Fitting a nanobody to a ribonuclease P subunit

How does a binder cover exposed hydrocarbon without stranding the polar groups beside it? That is the problem on the p14-like subunit of ribonuclease P from Centruroides, where a largely helical site mixes greasy side chains with amides, hydroxyls and charges. All structures and binding effects here are computed estimates that would need confirming by experiment.

The target, possibly one domain of the protein: MEFLEEASPYKDKEFCYLDVFLEFDRNYENEIDENHFKCIVVQALQQMFGIVGSAIDIDVLKYREEDRRAFLRCPGKKVEKVRIALTIFSSYENVNCCFRINKVTPDLTSLSKNT

The starting nanobody: QVQLVESGGGLVQAGGSLRLSCAASGRTFSIVIMGWFRQAPGKEREIVGAINSQNGRTYYADSVRGRVTISRDYAQNTVYLQMNSLKPEDTAVYYCAATVRVRPGGSSGLTYNFYWGQGTQVTVSS

Modelled complex:
């Protein structure tokens, strides 16, 4: 996935947006609703950065439960920490998983153009 | 419950290599992620890289990608940061860090404790 702008330079923007999927190596049998998805994102931040990571403001702007796809908003100053935490996260409830980050952008309208 | 001790820092010439070590002791079986961070004078602490203890997946910051490698010796509970092609900009205090699961055994209500080493100085001269 090609980004329209360099992800690291987004530090000067108030918000940054991420289009992400949560994927499992095999069928994960439990439903993951929007609140549960946010909890998993917070666990990834906490796992990587501890209590400081869990204090990063994450909003789920849109969530599609069918394929566990979310549009996330975070402070622009924190987007690198969010990317790192999601990238290294690899297991949930003893099932191997990963986040796939399709796009990172400071522009919300740009997020919808590459569904 | 987890103690981390870094070693291997020192003075090295630009273009040189250095291997940092982080020995973990205590409840090491509960460690989920080990990572390396650095802090240069007047700057915020930044991640250098991390390794997931379960599957060996690694992450490296863009500023060091291609020049560093993180590896783990499970028998010695030690994580290494191999740094090559060092630049003066790599001068910093390097910290080892570990994320430890509070309730081992796969509970979905997990919380994590985060532990830091005391840091080791790396100085890269021109």

Numbering runs sequentially along each chain, not by an antibody scheme. Mutations are always in the binder, and each mutant is compared with the parent sequence, the best design so far.

1. What does I33D do in CDR1? I33 rests against target Q47, M48 and I88. The mutant is a poorer predicted binder. It has no reliable docked position, plausibly because a carboxylate is costly to bury beside methionine and isoleucine.

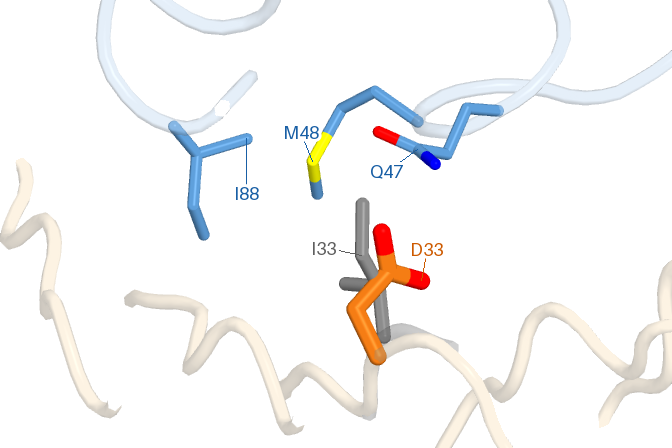
I33D beside target Q47, M48 and I88, with the old side chain gray, the new one orange and target residues blue. Throughout, dashed lines are the polar contacts of just the one model drawn; the discussion ignores those that don't recur across predictions.

2. How does N55S fare in CDR2? N55 only grazes target S90. This mutant ranks far higher and becomes the parent sequence. S55 hydrogen-bonds to S90, and the binder shifts so that its R57 gains contacts with target I88, S90 and the C97 backbone, while its F37 leaves target F49. The hydroxyl and the reseated loop probably both contribute.

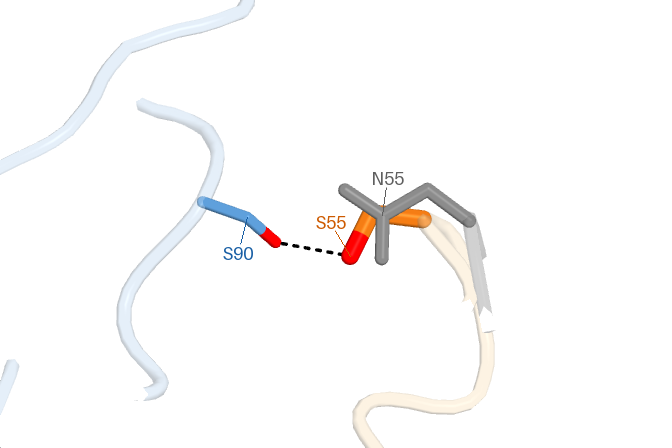
N55S with target S90.

3. What happens with Y59M? In CDR2, Y59 hydrogen-bonds to target E80 and lies against I84 and T87. The mutant is predicted to bind much more weakly. M59 keeps only the I84 contact, and binder T99 loses touch with target M48. Greasy packing alone seems insufficient at this partly polar spot.

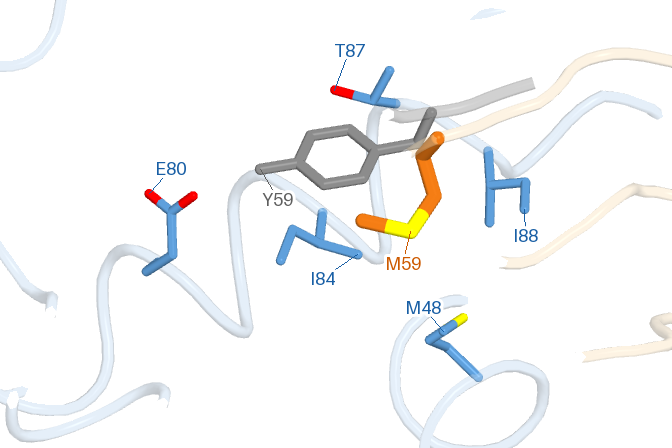
Y59M among target E80, I84 and T87.

4. What about A50Y/L110Q? A50 in CDR2 touches target M48, and L110 in CDR3 touches target Q43. The pair is predicted to be severely damaging. No convincing complex forms in the model. Tyrosine may crowd the space beside M48, though the loss of leucine could also matter.

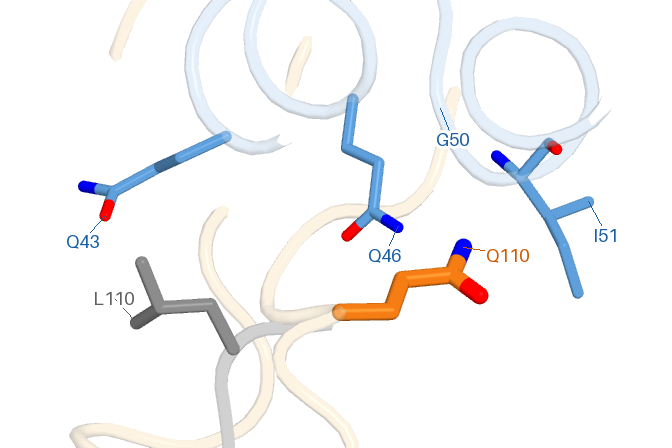
L110Q near target Q43, Q46, G50 and I51.

5. How does R57S affect CDR2? R57 leans on target I88 and S90 and hydrogen-bonds to the backbones of F89 and C97. The mutant ranks far lower. Its placement becomes uncertain, probably because serine cannot match arginine's reach or its several hydrogen-bond donors.

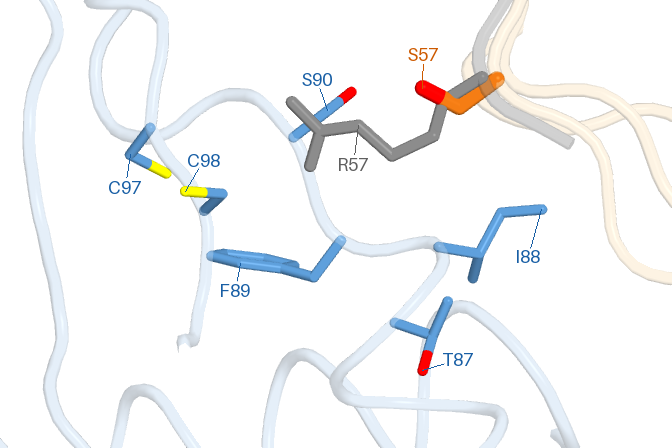
R57S beside target I88, F89, S90 and C97.

6. What comes of I33A/Q54R? I33 still contacts target Q47, M48 and I88, while Q54 in CDR2 has no lasting partner. The mutant is a better predicted binder, and both mutations are carried forward. A33 touches only M48, and R54 stays free. In CDR3, T99 moves its hydrogen bond from the target's Q47 backbone to that of M48, and Y112 gains contact with target G50 and a backbone-to-backbone bond with I51. A smaller residue 33 may let CDR3 settle, but neither mutation is tested alone.

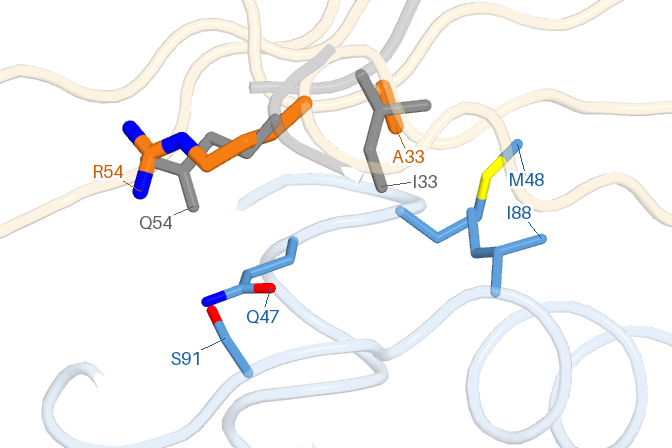
I33A/Q54R with target Q47, M48, I88 and S91.

7. Where does Y59D/F114M lead? Y59 bonds to target E80 and packs against R83, I84 and T87, while F114 in CDR3 meets target F49. The pair is predicted to bind more tightly and joins the parent sequence. D59 forms a salt bridge with R83 and a hydrogen bond with T87, still touching I84, and M114 keeps the F49 contact. The backbones of binder Y60 and D62 gain bonds to target R83 and E80. This polar network is a plausible cause, although M114 may share the credit.

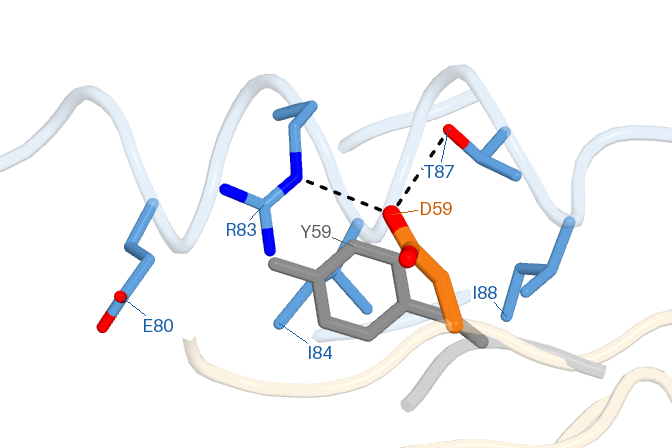
Y59D among target E80, R83, I84 and T87.

8. What is the effect of N52V? N52 in CDR2 touches target I88 and hydrogen-bonds to its backbone. The mutant is a far poorer predicted binder. Valine still packs there but cannot make the bond, and binder Y112 loses its bonds to target Q47 and I51, despite new contacts elsewhere. The amide appears to help position the whole interface.

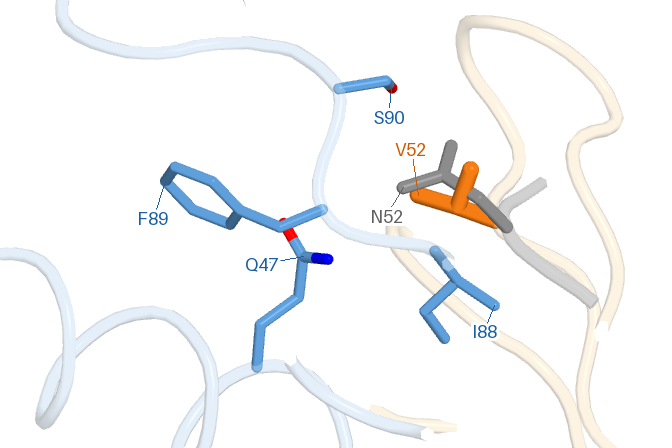
N52V near target Q47, I88, F89 and S90.

9. How does A50I/R57E compare? A50 sits against target M48, while R57 now covers T87 and I88 and bonds to S90 and the F89 backbone. Binding is predicted to be much worse. The model finds no dependable arrangement. Glutamate cannot replace arginine's hydrogen-bond donors, and isoleucine may be too bulky, so either could be responsible.

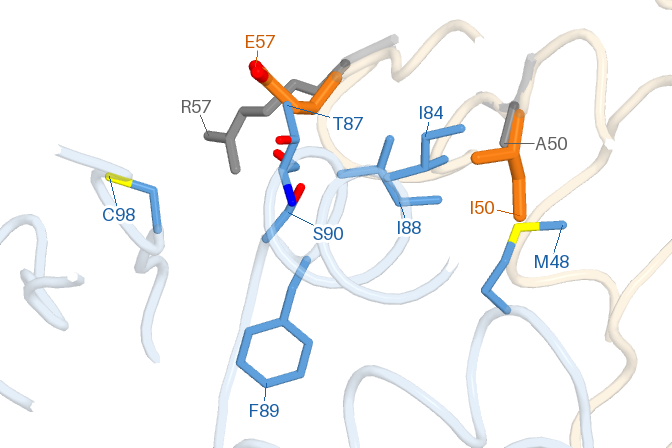
A50I/R57E with target M48, T87, I88, F89 and S90.

10. What does T58P/D59P do to CDR2? T58 just brushes target T87 and I88, and D59 holds R83, I84 and T87. The mutant ranks far lower. It docks differently, with P58 making no stable contact and P59 merely packing against R83 and I84. The salt bridge is gone, and consecutive prolines probably distort the strand.

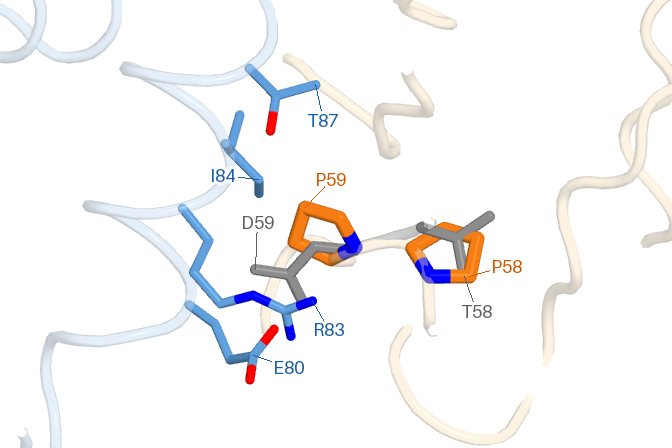
T58P/D59P near target E80, R83, I84 and T87.

11. What follows from D59W/S107Y? D59 makes polar bonds to target R83 and T87, whereas S107 in CDR3 has no regular partner. The pair is predicted to be damaging. W59 packs against target E80, I84 and T87 without those bonds, and Y107 stays unengaged. The framework gains contact with target F3 but loses M48 and F49. Extra bulk seems a poor trade for polar pairing, though Y107 could contribute.

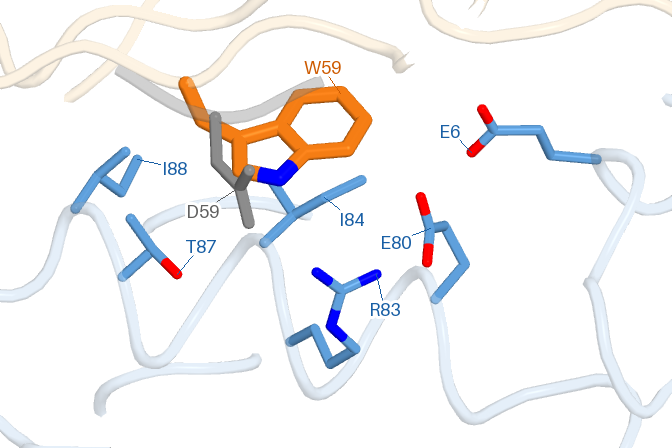
D59W among target E80, R83, I84 and T87.

12. Does S107T make a difference? S107 has no steady hold on the target. The mutant ranks about level with the parent sequence, which stays. T107 is equally unengaged, so its extra methyl presumably has nothing to meet.

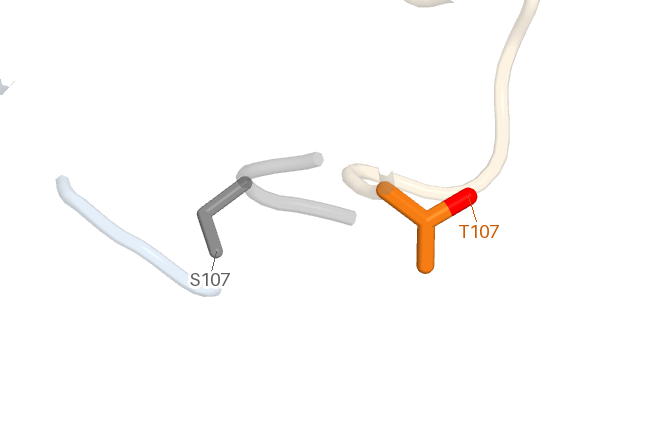
S107T, with no target residue near enough to draw.

13. How does T99V/Y112S play out in CDR3? T99 contacts target Q47 and M48, bonding to the M48 backbone, while Y112 covers Q46 and Q47 and bonds to Q47 and I51. The mutant is predicted to bind worse. V99 keeps only Q47, S112 disengages, and the binder shifts, bringing its R54 to target D25 and N96. That new salt bridge apparently cannot offset the losses, which cannot be assigned to one mutation.

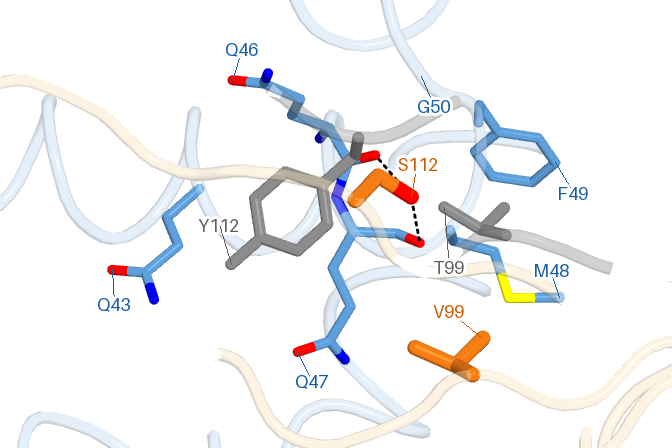
T99V/Y112S with target Q46, Q47, M48 and G50.

14. What changes with D59S/T111A? D59 pairs with target R83 and touches I84 and T87, while T111 in CDR3 has no consistent contact. The pair is predicted to be tolerated, with no clear gain, and is not kept. S59 hydrogen-bonds to R83 and preserves the packing, and A111 is free, though binder Y112 loses its bond to target I51. A polar link to R83 may be enough, even without a charge.

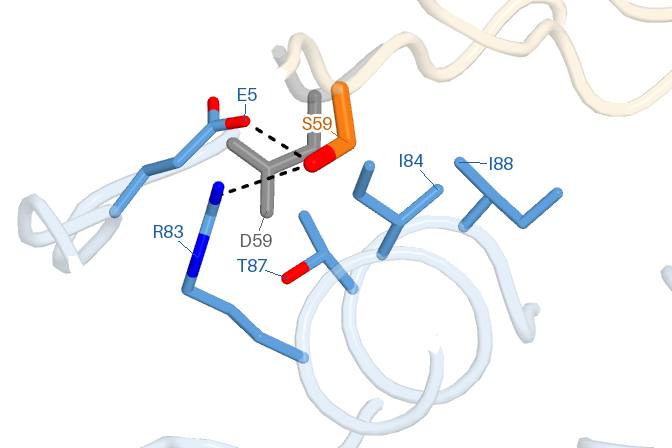
D59S beside target R83, I84 and T87.

15. Does T111I alter the picture? T111 makes no sustained contact with the target. Predicted binding is essentially unchanged, and the parent sequence stands. I111 finds no partner either, and added hydrocarbon is unlikely to help unless it is buried.

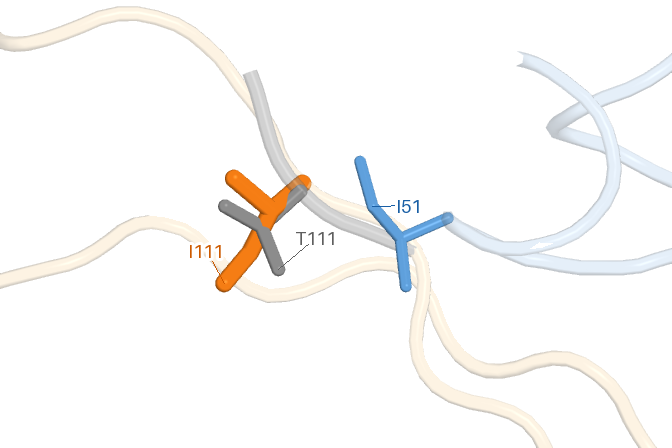
T111I near target I51.

16. What results from A50R/S55T? A50 lies against target M48, and S55 hydrogen-bonds to target S90. The mutant is a much poorer predicted binder. No trustworthy binding geometry emerges. Threonine retains a hydroxyl, so a long, charged arginine in a greasy spot is the likelier culprit, although neither is tested separately.

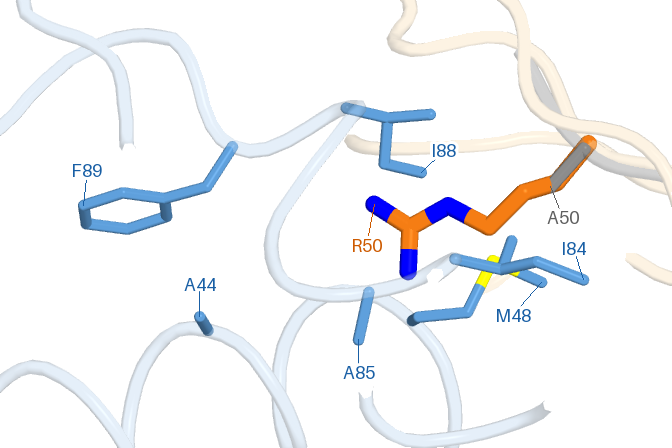
A50R among target A44, M48, I84 and I88.

17. How does S55R/T58I turn out? S55 bonds to target S90, and T58 skims T87 and I88. The mutant ranks about the same and is not adopted. R55 forms a salt bridge with target D25 and packs against S90 and N96, while I58 remains marginal. The new contacts may simply balance the lost hydrogen bond.

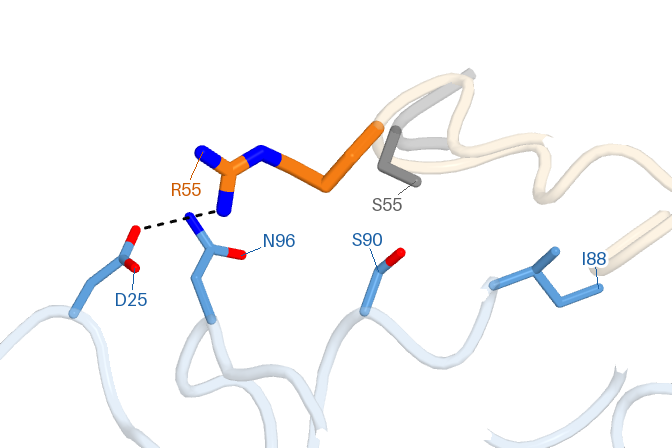
S55R with target D25, S90 and N96.

The best design is mutant 7, carrying I33A/Q54R/N55S/Y59D/F114M. It ranks far higher than the starting nanobody, and its interface is predicted with confidence.

Its sequence: QVQLVESGGGLVQAGGSLRLSCAASGRTFSIVAMGWFRQAPGKEREIVGAINSRSGRTDYADSVRGRVTISRDYAQNTVYLQMNSLKPEDTAVYYCAATVRVRPGGSSGLTYNMYWGQGTQVTVSS

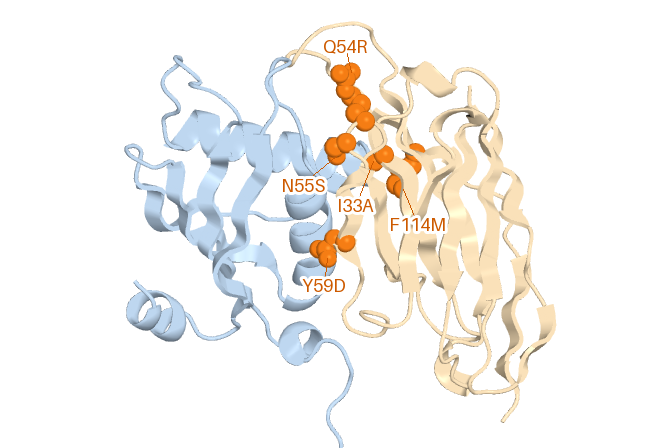
The final complex, with the target pale blue, the binder pale orange and side chains that differ from the start as orange spheres.

So what does this target want? Over its M48 and F49, the predictions favor a nonpolar surface: binder A33, A50, F37, I47 and M114. Beside that patch, they favor T99 and Y112, which combine packing with hydrogen bonds to target Q47 and the M48 and I51 backbones.

Along target I88 to S90, the predictions favor hydrogen-bonding side chains, especially binder N52 and R57, with serine or possibly arginine at 55. Facing target R83 and T87, they favor a small polar residue at 59, aspartate or serine. Binder positions 107 and 111 offer little.

They disfavor aspartate at 33, valine at 52, shortening R57, prolines at 58 and 59 together, and giving up the polar bonds at 59. Enlarging A50 also looks risky, though every such mutant carries a second mutation.